Engineer: The target is a virulence factor from Consotaella.

Target sequence: MPTVEIEVLFWRDIPAAVTVRTPDRSTRLEMPIRFAEAIDAVSSRFTADSVSQAWRFATAQIETEDPQDAAENAVRQLDKSYGPARLNALIANDGNAV

Starting antibody Fv: VH: EVQLVESGGGLVQPGGSLRLSCAASGFTLDTPGSHWVRQAPGKGLEWVAEFETNSGKTYYADSVKGRFTISADTSKNTAYLQMNSLRAEDTAVYYCARILFLRPRGLFANALQYWGQGTLVTVSS VL: DIQMTQSPSSLSASVGDRVTITCRASQSINSYLAWYQQKPGKAPKLLIYSTSSLQSGVPSRFSGSRSGTDFTLTISSLQPEDFATYYCQQDLSTPWTFGQGTKVEIK

Folding the sequences together gives this model.
Amino acid sequence: MPTVEIEVLFWRDIPAAVTVRTPDRSTRLEMPIRFAEAIDAVSSRFTADSVSQAWRFATAQIETEDPQDAAENAVRQLDKSYGPARLNALIANDGNAV
Amino acid sequence: EVQLVESGGGLVQPGGSLRLSCAASGFTLDTPGSHWVRQAPGKGLEWVAEFETNSGKTYYADSVKGRFTISADTSKNTAYLQMNSLRAEDTAVYYCARILFLRPRGLFANALQYWGQGTLVTVSS
Amino acid sequence: DIQMTQSPSSLSASVGDRVTITCRASQSINSYLAWYQQKPGKAPKLLIYSTSSLQSGVPSRFSGSRSGTDFTLTISSLQPEDFATYYCQQDLSTPWTFGQGTKVEIK
Repeated sequence: MPTVEIEVLFWRDIPAAVTVRTPDRSTRLEMPIRFAEAIDAVSSRFTADSVSQAWRFATAQIETEDPQDAAENAVRQLDKSYGPARLNALIANDGNAV
Repeated sequence: EVQLVESGGGLVQPGGSLRLSCAASGFTLDTPGSHWVRQAPGKGLEWVAEFETNSGKTYYADSVKGRFTISADTSKNTAYLQMNSLRAEDTAVYYCARILFLRPRGLFANALQYWGQGTLVTVSS
Repeated sequence: DIQMTQSPSSLSASVGDRVTITCRASQSINSYLAWYQQKPGKAPKLLIYSTSSLQSGVPSRFSGSRSGTDFTLTISSLQPEDFATYYCQQDLSTPWTFGQGTKVEIK
């Protein structure tokens, strides 16, 4: 199976997007809107510089014959892992994991 | 307030080169990528290129691959499109465009929320 | 590459008409479809993102919907300022691709 790069974009510890890359293609999926709303709820209390400096990403290599399906699965797994209670805890802790 | 201003368009002969600039204000170029979209006279929109600010990766339409290079200078808050080996079919208005994930909107979406007013590139003998 | 087939290429309508523009993706793009409006001599303006979400400041007479790979932009009651060209675009995977455009003209 082909190896592709998978990337999760975070604002602090809140996931925002998943990207799967081959050498000549990029496929990017947004997390459900409640994640953007969580980021907005926290970031509204900080300066523009602080907000812009808080983006980070994590990468891994995965094997898949269907990069789009892999990205969709990653979004589903993150959505399940970051339930309402976990997002509320992140919001209460300035976007950071406890 | 977010603004994008393109510059560098003009008349050039086939085989020539031009460098377009897209100066941004009201945000920083440290989040979702910069895009170029072009429109030939009387024609539809064509996506040209993306620069992903986070990864530094670039992607191109097949029609320009190998001839155009997109880049950014975050210290100047400016994106660039270097156009080499220009052809008559490259004649178009070139727009820079961006998705932003910043206050007050904090919404991450792929769609191109902000557009410049465009700069005309004419490739003609 | 993902091809976007937009129809019709043009239409004539009167103020107050209901207008429907369609766009078909050549493969699944989930909900990653945006609609843009462009007036002569102006840059495109984002109307709808993610299939059905209205961009800030866009009137509620604009709506978007999806059935599988078929996407629809609807203007429920056409206004004078809505005479323009409309483009769909998939923004899931590079290269991003636009539909051919639909020119909405005064009847």

Analyst: Every structure and binding outcome here is computed, not measured.

Engineer: Numbering each chain sequentially, in which direction do heavy-chain T to R at position 31 and light-chain Y to W at position 32 push binding?

Analyst: Sharply downward, by prediction. In the reference, our best design so far, heavy-chain T31 rests against target W55, while light-chain Y32 lies on target L29 and E30 and hydrogen-bonds to E30's backbone. Both replacements are bulkier and may crowd these sites, but no reliable pose emerges to show which matters.

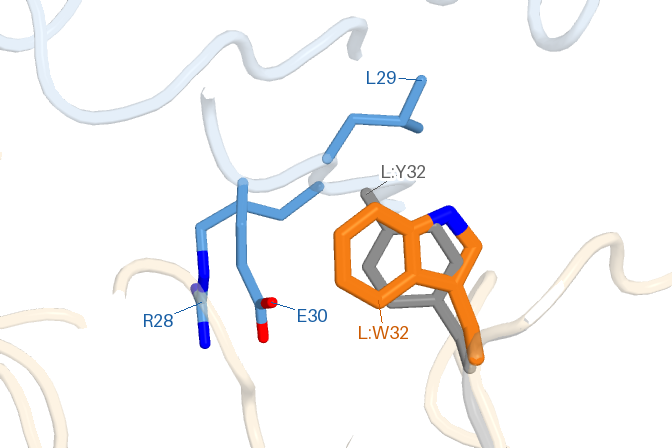
Light-chain Y to W at position 32, overlaid on the earlier pose near target R28, L29 and E30, with the old side chain gray, the new orange and target residues blue. Throughout, dashed lines are the polar contacts of just the one model drawn; the text follows the consensus of the predictions, so the two can differ.

Engineer: With heavy-chain N to D at position 54 and light-chain L to Y at position 92, is binding tighter or looser?

Analyst: Much looser, the prediction says. Heavy-chain N54 ordinarily touches target F57. Light-chain L92, in CDR-L3, nestles against target T27, L29 and Q68 and pairs backbones with R28. The candidate has no dependable placement, and the added charge and larger ring can't be judged separately.

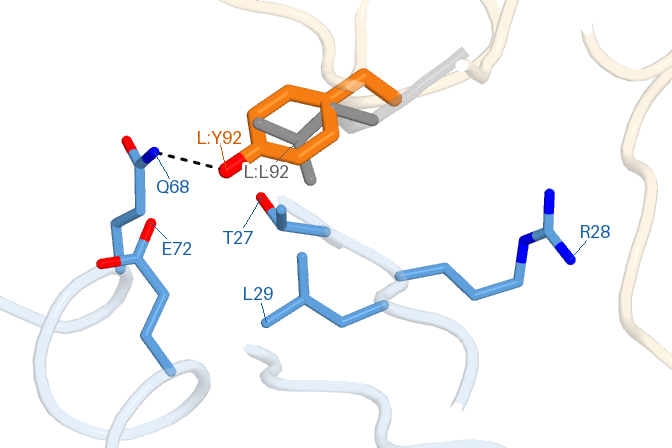
Light-chain L to Y at position 92, with target T27, R28, L29, Q68 and E72.

Engineer: Is light-chain L to S at position 92 an improvement?

Analyst: No, a large predicted regression. Serine keeps the backbone bond to target R28 but gives up leucine's packing. The pose shifts, breaking heavy-chain E50's salt bridge to R28 and heavy-chain E52's hydrogen bond to target S26. Leucine's nonpolar bulk probably helps seat the whole antibody.

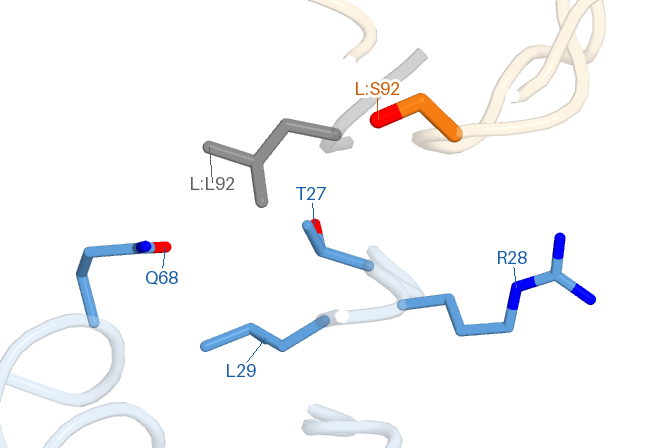
Light-chain L to S at position 92, beside target T27, R28, L29 and Q68.

Engineer: Do heavy-chain F to Y at position 101 and light-chain I to N at position 29 make a gain-of-binding candidate?

Analyst: No, it loses much of its predicted binding. The new tyrosine still meets target W55, and the asparagine grazes target Q68, where isoleucine had no lasting contact. But the antibody moves, and heavy-chain N110 loses its bonds to the target backbone at R28 and E30. Isoleucine may support CDR-L1 from within, though either swap could be responsible.

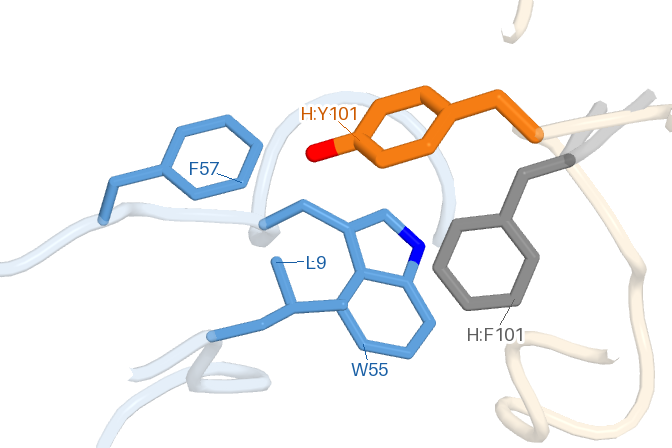
Heavy-chain F to Y at position 101 near target L9, W55 and F57, with the old binder overlaid on the new pose.

Engineer: Does light-chain L to E at position 92 lose or gain affinity?

Analyst: It loses predicted affinity heavily, and no credible pose remains. A carboxylate is costly to shield from water, so it probably suits the patch around target L29 poorly. Like serine, it lacks leucine's branched hydrocarbon surface.

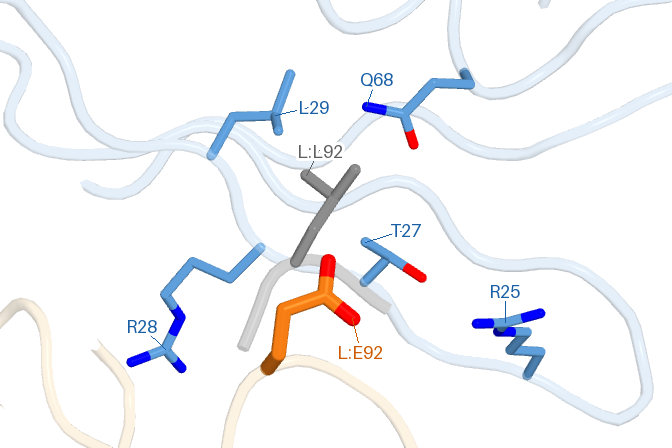
Light-chain L to E at position 92, with target R25, T27, R28, L29 and Q68.

Engineer: Which way does heavy-chain P to R at position 104 move binding?

Analyst: Upward in the prediction, making this the reference. Proline, in CDR-H3, only brushes target D40. Arginine hydrogen-bonds to target S43 through its own backbone and also bonds to the backbone of target S44. Neighboring heavy-chain R103 and R105 now lie against target S52 and D40, respectively. Freeing the loop from proline's ring plausibly improves its fit, despite a few contacts lost elsewhere.

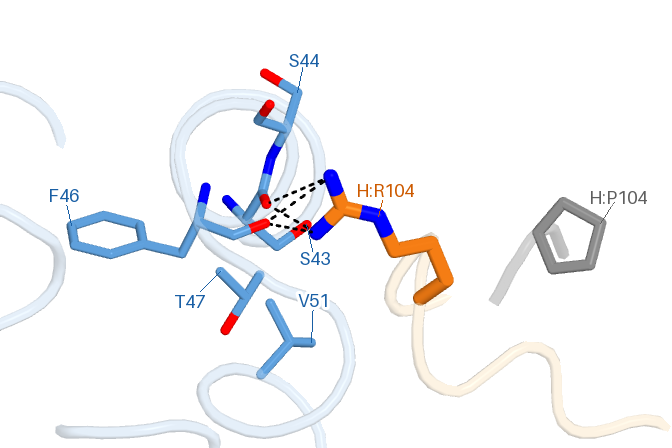
Heavy-chain P to R at position 104 near target S43, S44, F46, T47 and V51, with the old binder overlaid on the new pose.

Engineer: Do heavy-chain E to Y at position 52 and F to H at position 108 tighten or loosen binding?

Analyst: They loosen it, as modelled. Tyrosine lies against target E7 and R21 but forfeits glutamate's salt bridge to R21 and hydrogen bond to target S26. Histidine only skims target L9, A17 and R28, which phenylalanine covers well. Either the lost charge pairing or the more polar ring could explain it.

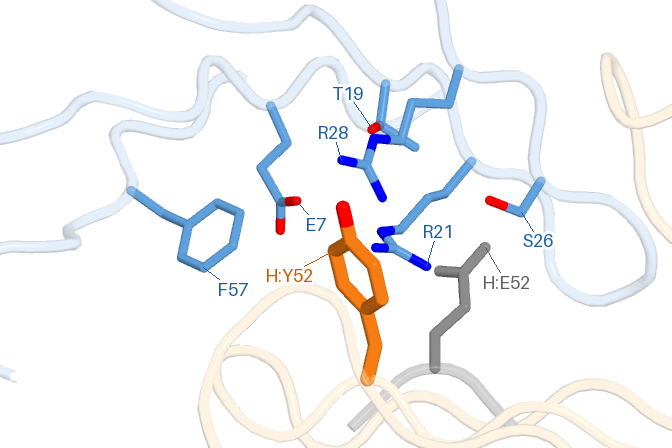
Heavy-chain E to Y at position 52, among target E7, T19, R21, S26, R28 and F57.

Engineer: Does heavy-chain K to R at position 57 improve binding?

Analyst: No, predicted binding is about the same, so lysine stays. In CDR-H2, it leans on target R21. Arginine forms a salt bridge with target E5 but brings its positive charge close to R21, and the two effects may cancel.

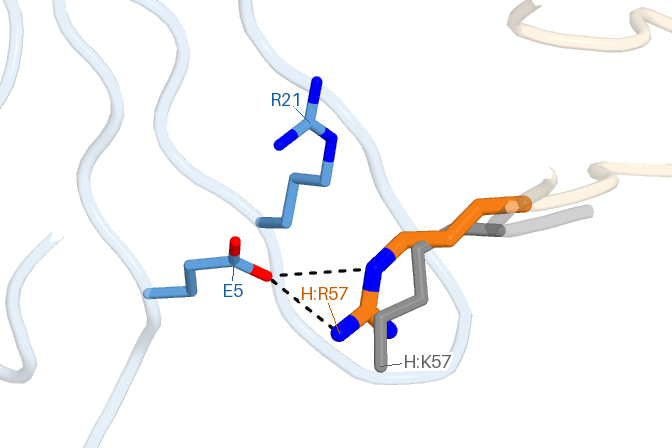
Heavy-chain K to R at position 57, beside target E5 and R21.

Engineer: Should heavy-chain Y to F at position 59 with light-chain S to E at position 93 count as a gain?

Analyst: No, the pair loses predicted binding. Phenylalanine keeps tyrosine's packing along target D24, R25 and S26 and adds R21. Glutamate keeps serine's hydrogen bond to target T27 and adds a salt bridge to R25. These contacts don't explain the decline.

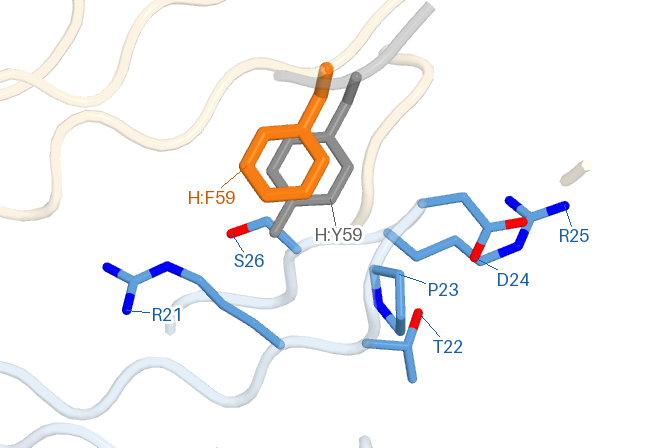
Heavy-chain Y to F at position 59, along target R21 through S26.

Engineer: Is affinity lost or gained with heavy-chain F to D at position 108 and light-chain S to Q at position 93?

Analyst: Lost, by a wide predicted margin. Aspartate leaves the target patch of L9, A17 and R28 and sits loosely by E30 and A36. Glutamine trades the hydrogen bond to target T27 for one to Q68. I suspect the missing hydrophobic ring, which fits the histidine candidate too, but neither isolates position 108.

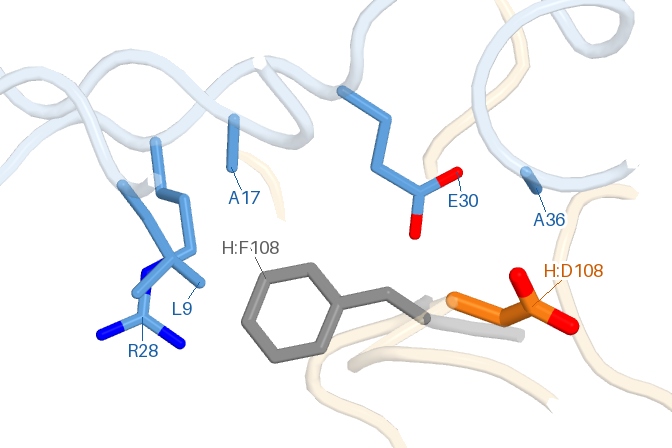
Heavy-chain F to D at position 108, with target L9, A17, R28, E30 and A36.

Engineer: Where do heavy-chain R to G at position 105 and light-chain L to Y at position 92 send binding?

Analyst: Far downward in the prediction, with no trustworthy pose. Glycine cannot make arginine's salt bridge to target D40, and tyrosine again replaces the well-fitted leucine. Both tyrosine candidates fare badly, though each carries another swap.

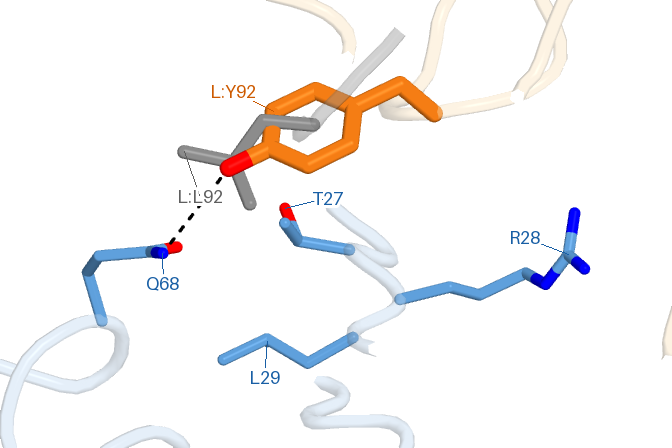
Light-chain L to Y at position 92, beside target T27, R28, L29 and Q68.

Engineer: Does heavy-chain G to Y at position 106 with light-chain L to W at position 92 bind more tightly or more loosely?

Analyst: Far more loosely, as computed. Glycine lies just within reach of target A36, I39 and W55, and leucine fits against target T27, L29 and Q68. Large rings might overfill either site, but the candidate's placement is too uncertain to say.

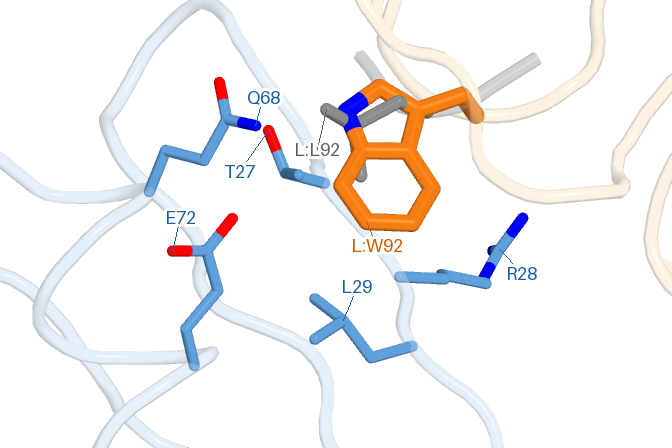
Light-chain L to W at position 92, with target T27, R28, L29, Q68 and E72.

Engineer: Are light-chain Y to Q at position 32 and S to T at position 93 an improvement?

Analyst: Yes, a predicted improvement, and both enter the reference. Glutamine, in CDR-L1, preserves tyrosine's contacts with target L29 and E30 and adds a hydrogen bond to the backbone of target R28. Threonine keeps serine's bond to target T27. A flexible amide, able to donate and accept hydrogen bonds, seems suited to this strand's exposed backbone, though threonine may contribute too.

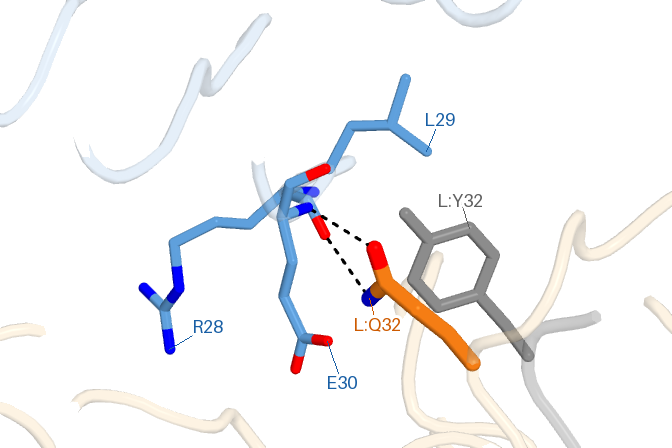
Light-chain Y to Q at position 32, against target R28, L29 and E30.

Engineer: Do heavy-chain S to T at position 55 and L to E at position 102 give a gain?

Analyst: Yes, they gain predicted binding, and both carry forward. Serine rests on target R21, whereas threonine only grazes E5, E7 and R21. Neither residue at 102 holds a target contact, so direct contacts explain little. Heavy-chain R103, however, now engages target W55 and bonds to target S52's backbone instead of its side chain. The effect may be indirect, through CDR-H3's shape.

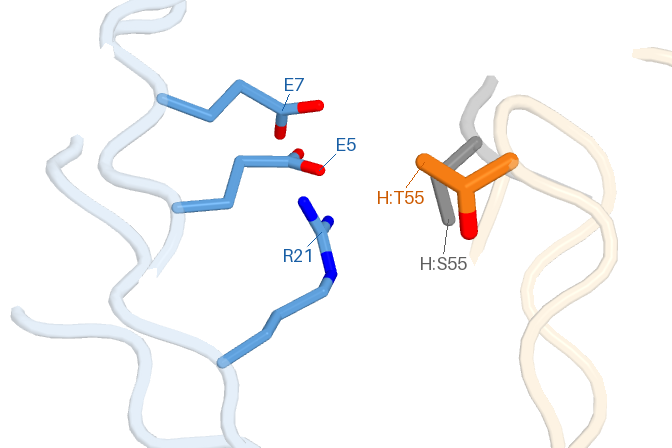
Heavy-chain S to T at position 55, near target E5, E7 and R21.

Engineer: Does heavy-chain R to G at position 103 lose or gain affinity?

Analyst: It loses predicted affinity. Glycine retains the backbone hydrogen bond to target W55, but arginine's packing on S52 and W55 and its bond to S52's backbone disappear. Heavy-chain R104 also loses a salt bridge to target D49, and heavy-chain F108 comes away from W55. The long side chain probably braces the loop.

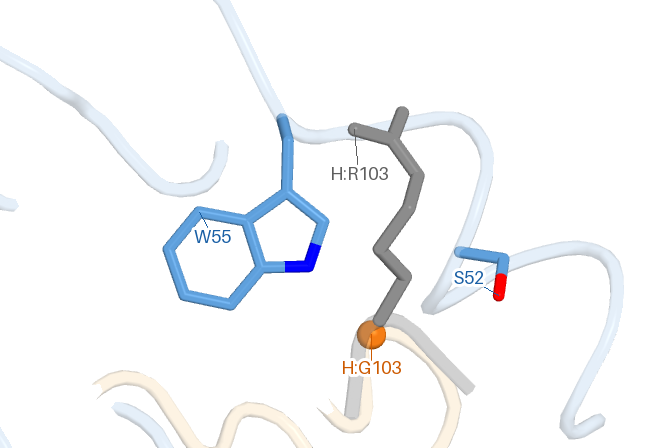
Heavy-chain R to G at position 103, beside target S52 and W55.

Engineer: Which design is best overall?

Analyst: The one with heavy-chain T55, E102 and R104 and light-chain Q32 and T93. Its predicted binding is far better than the starting antibody's, with a confidently modelled interface.

Its sequence: VH: EVQLVESGGGLVQPGGSLRLSCAASGFTLDTPGSHWVRQAPGKGLEWVAEFETNTGKTYYADSVKGRFTISADTSKNTAYLQMNSLRAEDTAVYYCARILFERRRGLFANALQYWGQGTLVTVSS VL: DIQMTQSPSSLSASVGDRVTITCRASQSINSQLAWYQQKPGKAPKLLIYSTSSLQSGVPSRFSGSRSGTDFTLTISSLQPEDFATYYCQQDLTTPWTFGQGTKVEIK

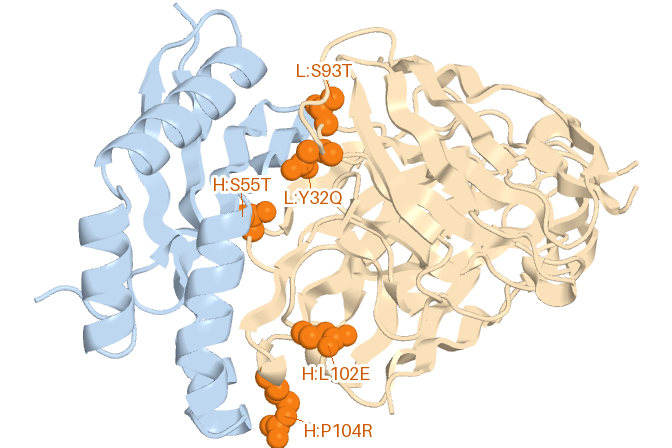
The whole final complex, with the target pale blue, the binder pale orange and side chains differing from the start as orange spheres.

Engineer: What does this target want from a binder?

Analyst: The predictions favor hydrogen bonds along the target strand from R25 to E30, supplied by heavy-chain N110 and light-chain positions 32 and 92 to 94. They favor leucine at light-chain 92, with an amide at 32 and a small hydroxyl side chain at 93, those last two supported only jointly.

On the heavy chain, they favor arginine at 103 against target S52 and W55, and arginine over proline at 104, near target A48 and D49. Less certainly, they favor phenylalanine at 108 over target L9 and A17, and an acid at 52 between target R21 and R28.

They disfavor serine or glutamate at light-chain 92 and glycine at heavy-chain 103. Paired swaps also caution against large rings at light-chain 92 and polar residues at heavy-chain 108. An extra salt bridge alone is no assurance of better predicted binding.